The target is the signal recognition particle 9 kDa protein.

Target sequence: MYIEDWDEFYDKSEQLYRTDPKRTRFSFKFRHVEGKVVLKVTNDTVNLKFQTDKENDFKRIDQINSLFFRLTTEQ

Starting nanobody, numbered sequentially rather than by an antibody scheme: EVQLLESGGGLVQPGGSLRLSCAASGRTSSILLTGWFRQAPGKGREFVATISWILGTTYYGDSVKGRFTISRDNSKNTAYLQMNSLRAEDTAVYYCAAAVPIRSYDGEYQLEFYWGQGTQVTVSS

A model of the two together, with the target as the first chain:
């Protein structure tokens, strides 16, 4: 499911992890032709996706990476 | 493929300061984030701070916000944790960690974490 609003994507991604921490994981890939990045958070049954534009690629990757770094390393 | 070495721990009085260093080696150009985490005896691992290596964005745990500052020197592949106004409850082994993207078969990247051995910080009269 593509979420178009960044704040919604961020909040739902955190919520999915806190609900299902064992299976929830973050990944990303580059769409080089379009100059875009697709962010994905999934537990295999729910799939949250967000596509960034070129102006925000590093900021948003940075934000979601930092979120998951903190979440996966806490008890 | 990334090795981390912490330094700067030690014994300090309450209210004192310490600066921890985390030197990265190996494939350091792949590091996206460096962070500090701590574990007191009998406790779980607690998030302390993270810094992005590209944008320099920082995040802090609530228990250290305002007292600790994370920084980086990309020319030295080193992250620092400046700890001020130290308290007894800050006593812990402090671990440096790095997040590195690992590419899978389908071209997706996931984060892999690398950890140092830890450095002891003891805050005691």
């Amino acid at each position: 499911m593509y979420i178009e609003d960044w704040d919604e994507f961020y909040d739902k991604s955190e919520q999915l992890y806190r609900t299902d921490p064992k299976r929830t994981r973050f990944s990303f890939k580059f769409r080089h032709v379009e100059g875009k990045v697709v962010l994905k958070v999934t537990n295999d049954t729910v799939n949250l996706k967000f596509q960034t534009d070129k102006e925000n690629d590093f900021k948003r990757i940075d934000q979601i990476n930092s979120l998951f770094f903190r979440l996966t390393t806490e008890q | 493929e990334v090795q981390l070495l912490e330094s700067g721990g030690g014994l300090v009085q309450p209210g004192g300061s310490l600066r921890l260093s985390c030197a990265a080696s190996g494939r350091t150009s792949s590091i996206l984030l460096t962070g500090w985490f701590r574990q007191a005896p009998g406790k779980g691992r607690e998030f302390v701070a993270t810094i992005s290596w590209i944008l320099g964005t920082t995040y802090y745990g609530d228990s250290v916000k305002g007292r600790f500052t994370i920084s980086r020197d990309n020319s030295k592949n080193t992250a620092y944790l400046q700890m001020n106004s130290l308290r007894a409850e800050d006593t812990a082994v402090y671990y440096c960690a790095a997040a590195v993207p690992i590419r899978s078969y389908d071209g997706e990247y996931q984060l892999e974490f690398y950890w140092g051995q830890g450095t002891q910080v003891t805050v005691s009269s």

All structures and effects described here are computed, from predicted complexes assessed at their interface, and none is measured.

Q: In the starting design, the first parent, CDR1 residue L33 packs against the target's N65 and F69, and CDR3 residue L111 against N65. What does L33->P + L111->F do?

A: Binding is expected to stay about the same, so the parent is kept. P33 makes no steady contact, while F111 adds the target's F26 and F28 to its contact with N65. The new aromatic packing may offset what proline gives up.

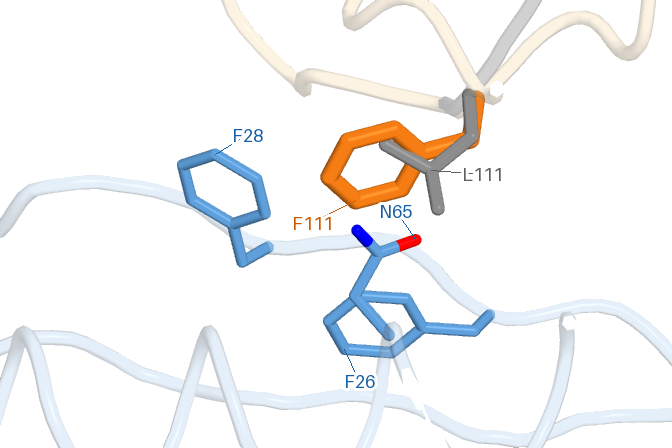
L111->F beside target F26, F28 and N65, with the old side chain gray, the new one orange and target residues blue. In every panel, a dashed line is a polar contact in that particular model; the text goes by what most predictions agree on, which may be fewer bonds.

Q: In CDR3, E108 hydrogen-bonds to target S27, touches K29 and forms a salt bridge with K40. Y109 pairs its backbone with target F28 and packs against F28 and F30. How does E108->G + Y109->N fare?

A: This mutant is expected to be a weaker binder. Glycine loses the hydrogen bond and salt bridge, and N109 keeps the backbone pairing but no longer reaches F30. Although N109 and the binder's D106 add hydrogen bonds, these apparently cannot replace the lost charge and ring.

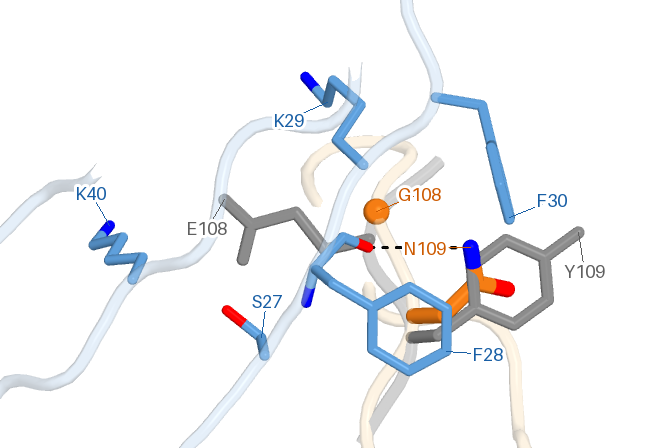
Y109->N and E108->G with target S27, F28, K29, F30 and K40.

Q: The binder's L33 and F113 both rest on F69 in the target's helix. What happens with L33->N + F113->Q?

A: No real change is computed, and the parent stays. Both amides still pack against F69, while N33 hydrogen-bonds to target S66 and Q113 to T72. Those bonds may make up for the smaller greasy surface.

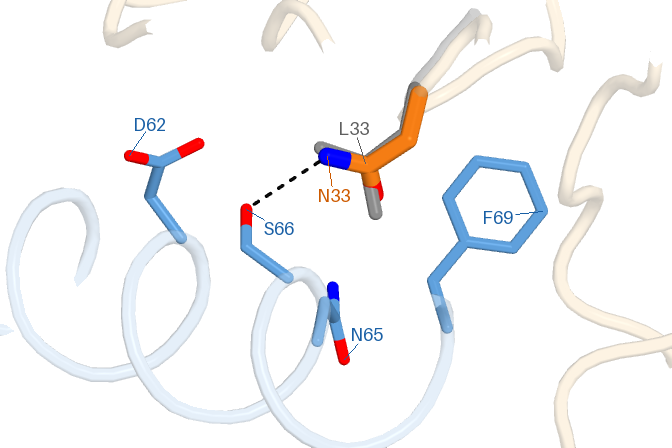
L33->N with target D62, N65, S66 and F69.

Q: T34 in CDR1 only grazes target F69, while F113 in CDR3 packs against it. What is the effect of T34->M + F113->S?

A: The pair is expected to help, and this mutant becomes the parent. Neither new residue does more than brush F69, but the binder's A99 now packs against it. Removing a bulky ring may let the loop settle differently, though the contacts do not clearly explain the gain.

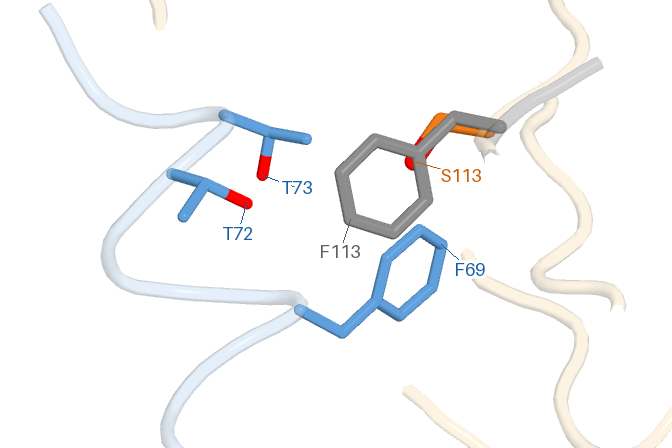
F113->S with target F69, T72 and T73.

Q: In this parent, L33 lies against target N65, S66 and F69, and CDR2 residue T50 also touches F69. What comes of L33->K + T50->A?

A: The result is computed to be strongly unfavorable. K33 gains a salt bridge to target D62 and a hydrogen bond to S66, and A50 still touches F69, but the binder's E108 and Q110 lose their packing on target S27. Burying a charge beside F69 while trimming its neighbor may cost more than the new bonds return.

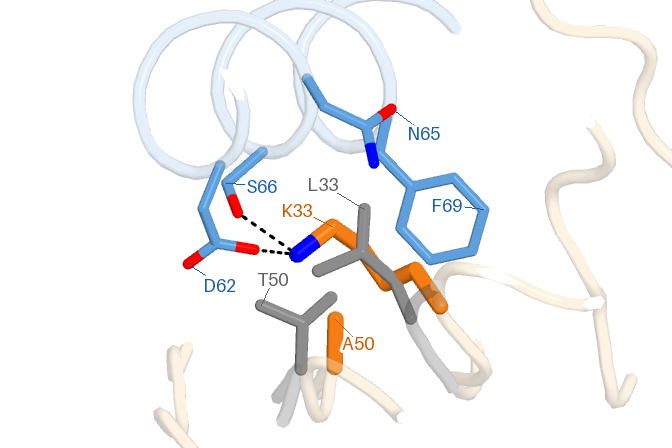
L33->K and T50->A with target D62, N65, S66 and F69.

Q: With L33 on that same patch and CDR2 residue L55 against target F58, how does L33->T + L55->P compare?

A: It is expected to hurt. T33 hydrogen-bonds to target N65 and stays on F69, whereas P55 leaves F58 and only skims D62. Since the binder's position 33 has already accepted a small polar residue, proline is the likelier culprit, perhaps by reshaping CDR2.

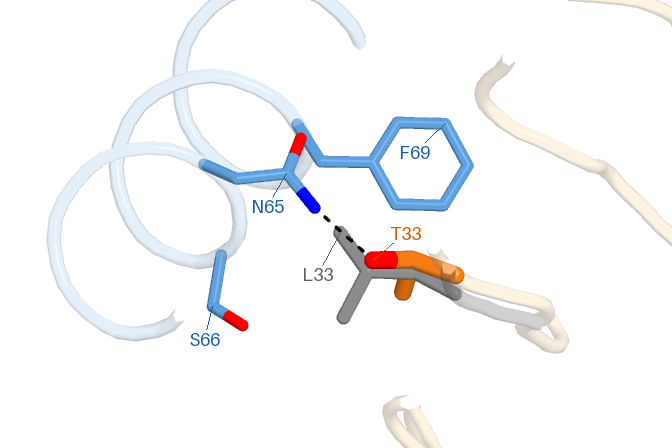
L33->T with target N65, S66 and F69.

Q: The binder's L32 makes only glancing contact with target N65, as does S113 with F69. What does L32->I + S113->N bring?

A: The predicted effect is neutral, and the parent is retained. I32 now packs against N65 and N113 against F69, so a little extra contact at these positions seems to count for little.

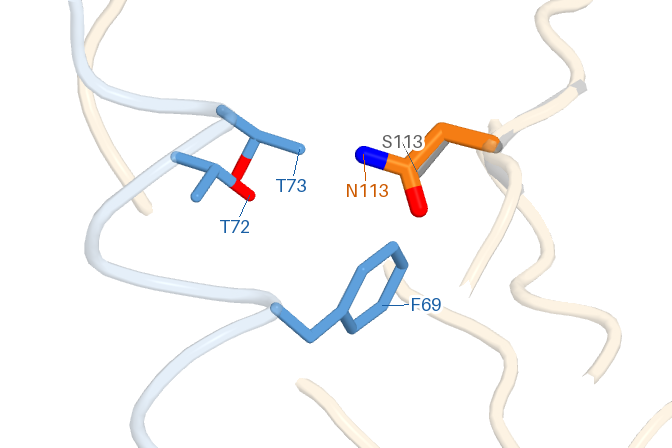
S113->N with target F69, T72 and T73.

Q: Y59 in CDR2 packs against target S66, and A97 at the base of CDR3 against F69. What about Y59->R + A97->Y?

A: The mutant is expected to be a far weaker binder. The prediction cannot place it reliably on the target, so no new contacts can be described. A tyrosine may not fit where alanine meets F69, but the arginine could also be responsible.

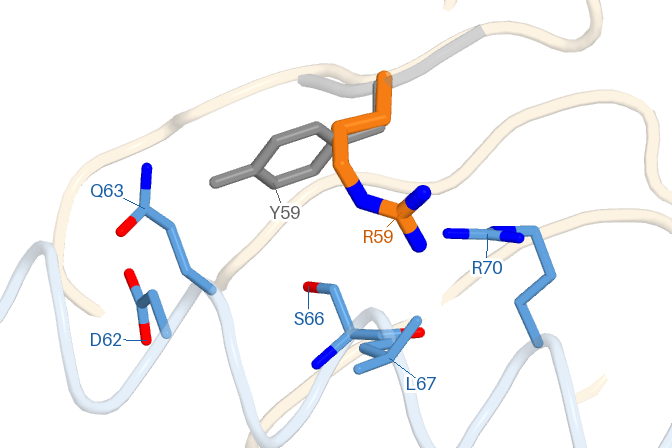
Y59->R, laid onto the parent's pose, with target D62, Q63, S66, L67 and R70.

Q: The binder's Y59 touches target S66, and its Y109 lies across F28 and F30. How does Y59->L + Y109->N turn out?

A: This combination is computed to be unfavorable. L59 makes only faint contact with target S66 and R70, and N109 again keeps the backbone pairing while losing F30. Two weakened mutants now share Y109->N, which suggests that the ring matters.

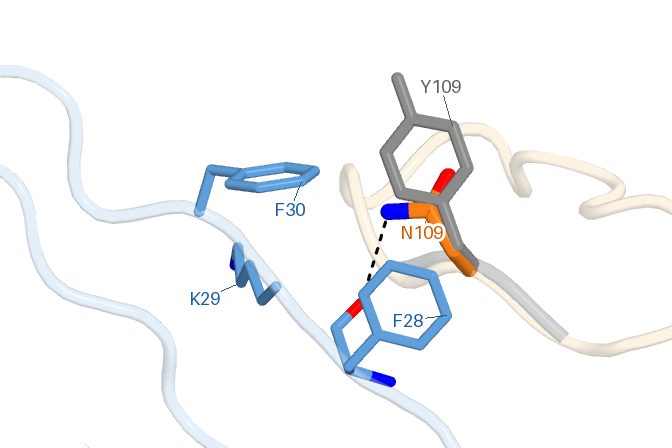
Y109->N with target F28, K29 and F30.

Q: G107 in CDR3 sits loosely beside target K29, while E108 contacts S27 and K29 and pairs its charge with K40. What follows from G107->E + E108->N?

A: The pair is expected to hurt badly. Both new residues pack against K29, but the hydrogen bond to S27 and the salt bridge to K40 vanish. An acid one position earlier apparently cannot stand in for E108, and losing glycine may also strain the loop.

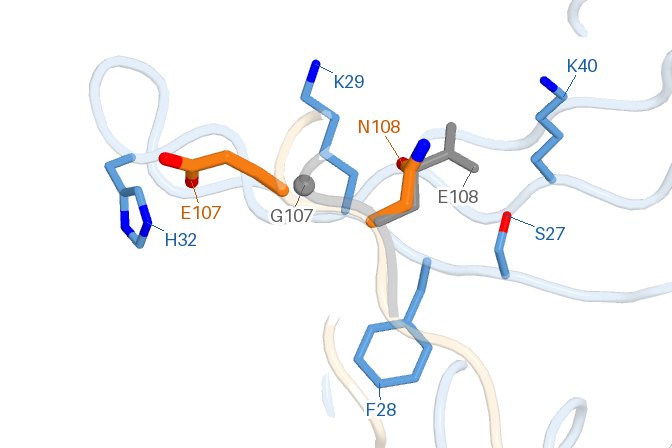
E108->N and G107->E with target S27, F28, K29, H32 and K40.

Q: S52 in CDR2 hydrogen-bonds to target D62, and A99 in CDR3 touches F69. What does S52->T + A99->R do?

A: This mutant is expected to be a stronger binder and takes over as the parent. T52 keeps the hydrogen bond and adds packing against D62, while R99 packs against target N65 and F69 and hydrogen-bonds to N65. Arginine plausibly suits this spot because its long stem can lie along an aromatic ring while its tip reaches a polar partner, though either mutation may contribute.

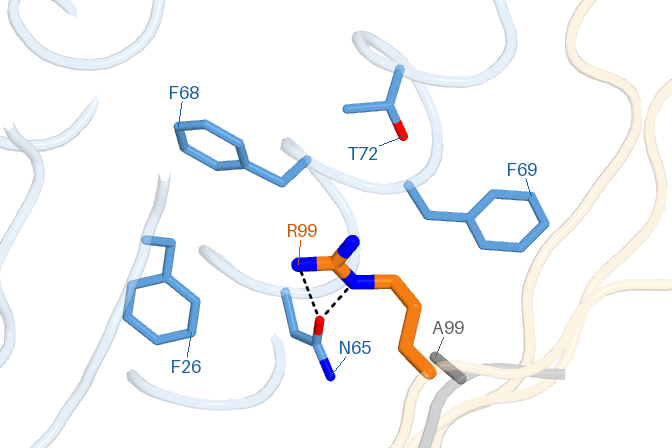
A99->R with target F26, N65, F68, F69 and T72.

Q: The binder's L32 now packs against target F28, and its I54 against F58. What is the outcome of L32->W + I54->V?

A: Weaker binding is expected. W32 spreads over target F28, F58 and I61, and V54 still touches F58. The contacts do not explain the loss, although the large indole may be hard to accommodate.

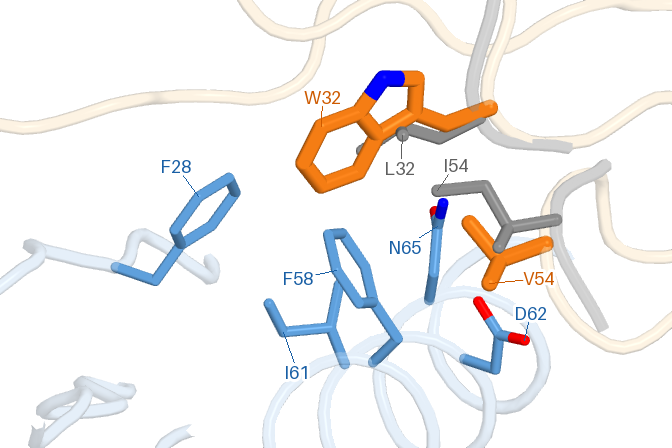
L32->W and I54->V with target F28, F58, I61, D62 and N65.

Q: The binder's Y59 leans on target S66, and CDR3 residue P101 on F28. What happens with Y59->N + P101->A?

A: The change is computed to be favorable, making this the new parent. N59 scarcely reaches S66 and A101 stays on F28, while the binder's L111 gains a backbone hydrogen bond to target F26. Removing proline may free CDR3 to pair more fully with the target's strand, though the two mutations are not tested apart.

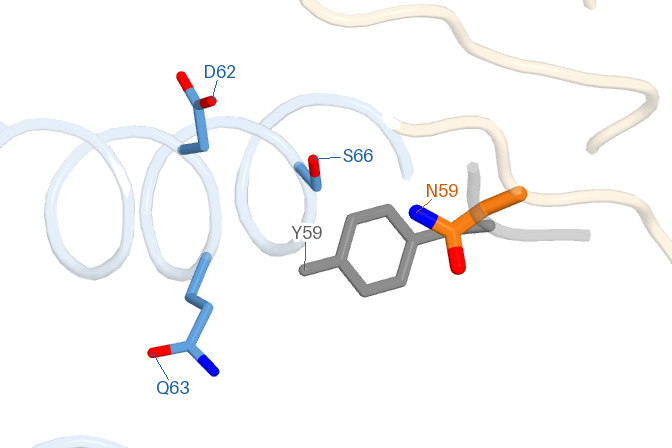
Y59->N with target D62, Q63 and S66.

Q: The binder's M34 has no steady target contact, and its I54 packs against target F58. How does M34->T + I54->R fare?

A: Binding is expected to be much the same, so the parent stands. T34 also lacks a steady contact, and R54 still packs against F58, presumably through its aliphatic stem. Neither position seems very selective.

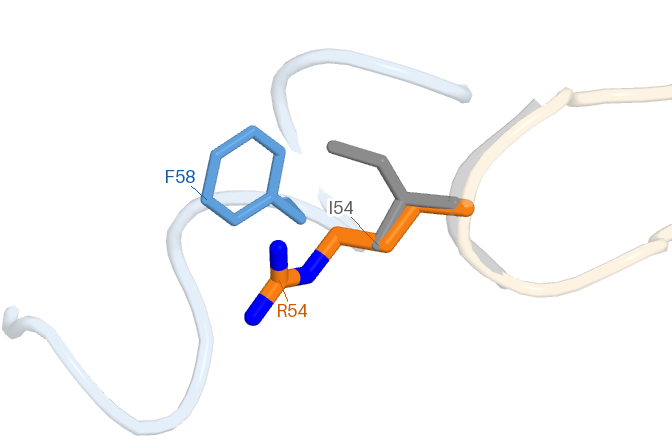
I54->R with target F58.

Q: The binder's R99 hydrogen-bonds to target N65 and packs against N65, F68 and F69, while Y109 covers F28 and F30. What does R99->F + Y109->N give?

A: A much weaker binder is expected. F99 keeps F68 and F69 but loses N65, N109 loses F30, and the backbone bond between binder L111 and target F26 disappears. The design probably suffers from loosening its hold on the helix and the strand together.

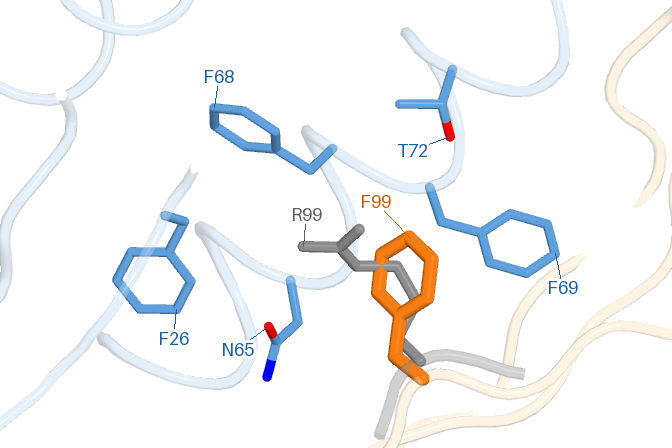
R99->F with target F26, N65, F68, F69 and T72.

Q: M34 makes no lasting contact with the target, and S113 just brushes target T72. What is the effect of M34->T + S113->F, which restores both starting residues?

A: It is computed to make little difference, and the parent remains. F113 packs against target F69, T72 and T73, and framework residues E46 and F47 gain backbone bonds to T73, while the binder's A101 loses F28. The earlier benefit of M34 with S113 therefore seems to depend on the surrounding sequence.

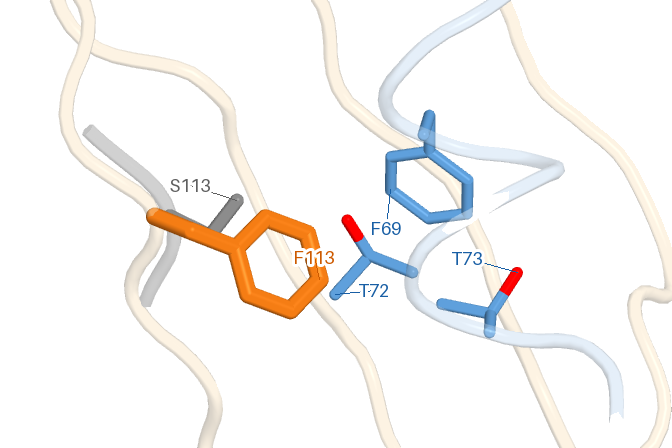
S113->F with target F69, T72 and T73.

Q: The binder's T52 packs against and hydrogen-bonds to target D62, and Y109 rests on F28 and F30. How does T52->Y + Y109->M compare?

A: It is computed to be highly unfavorable. Y52 hydrogen-bonds to target S66 instead of D62, M109 holds F28 but misses F30, and binder L111 loses its backbone bond to F26. Methionine may be a poor substitute for a flat ring, and tyrosine may be too long for the spot beside D62.

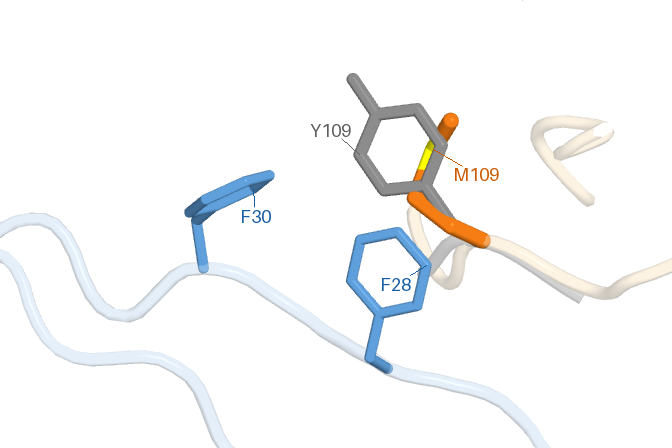
Y109->M with target F28 and F30.

Q: The binder's N59 lies loosely beside target S66, while R99 engages N65, F68 and F69. What comes of N59->Y + R99->F?

A: These mutations are expected to hurt. Y59 regains its packing on S66, but F99 again loses N65, and the backbone bond from binder L111 to target F26 goes too. The drop is smaller than when R99->F comes with Y109->N, which is consistent with the tyrosine at 109 mattering in its own right.

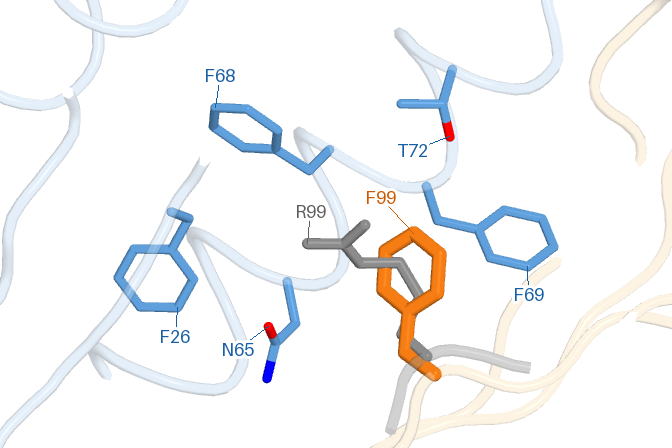
R99->F with target F26, N65, F68, F69 and T72.

Q: R99 bridges target N65, F68 and F69, and G107 lightly touches F28 and K29. What does R99->K + G107->K do?

A: The mutant is expected to be a weaker binder. K99 keeps only F69, K107 adds no firm contact, and the backbone-mediated bonds from binder D106 to target K29 and from L111 to F26 are lost. Positive charge alone seems unable to replace arginine's broad, hydrogen-bonding tip, though a lysine next to target K29 may share the blame.

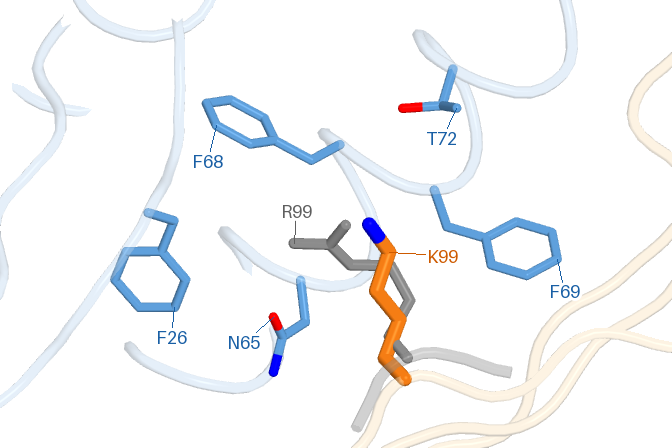
R99->K with target F26, N65, F68, F69 and T72.

The best design overall carries T34->M + S52->T + Y59->N + A99->R + P101->A + F113->S. It is expected to be a much stronger binder than the start, and its interface is predicted with confidence.

Final sequence: EVQLLESGGGLVQPGGSLRLSCAASGRTSSILLMGWFRQAPGKGREFVATITWILGTTNYGDSVKGRFTISRDNSKNTAYLQMNSLRAEDTAVYYCAARVAIRSYDGEYQLESYWGQGTQVTVSS

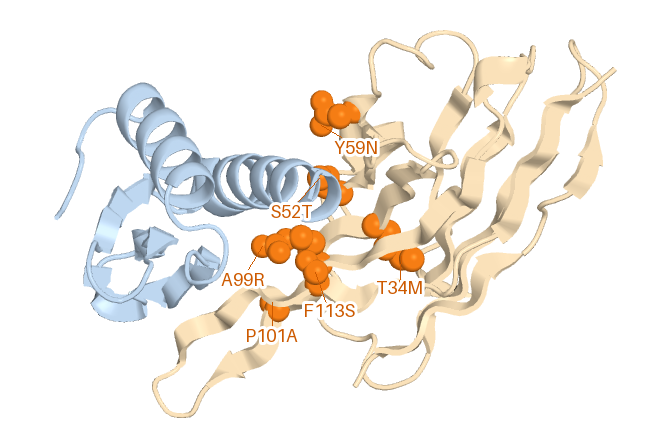
The whole final complex, with the target pale blue, the binder pale orange and the side chains that differ from the start as orange spheres.

The predictions favor a binder that holds the target's strand and helix at once. Along the strand, they favor CDR3 backbone pairing from binder positions 109 and 111 to target F28 and F26, an aromatic residue at 109 that reaches F30, and glutamate at 108 for S27 and K40. On the helix, they favor surrounding target F69 with modest, largely nonpolar side chains such as the binder's L33, T50 and A97, alongside framework F47. Arginine at 99 links that patch to target N65, a small hydroxyl residue at 52 serves D62, and the binder's I54 and L55 cover F58. Binder positions 34 and 113 appear tolerant.

Because every mutation comes paired with another, the warnings are inferences. The predictions disfavor replacing the binder's R99, E108 or Y109, adding bulky rings at 32, 52 or 97, and placing lysine at 33, proline at 55 or a charged residue at 107. Extra contacts alone do not reliably improve predicted binding, particularly when the grip on the target's strand loosens in exchange.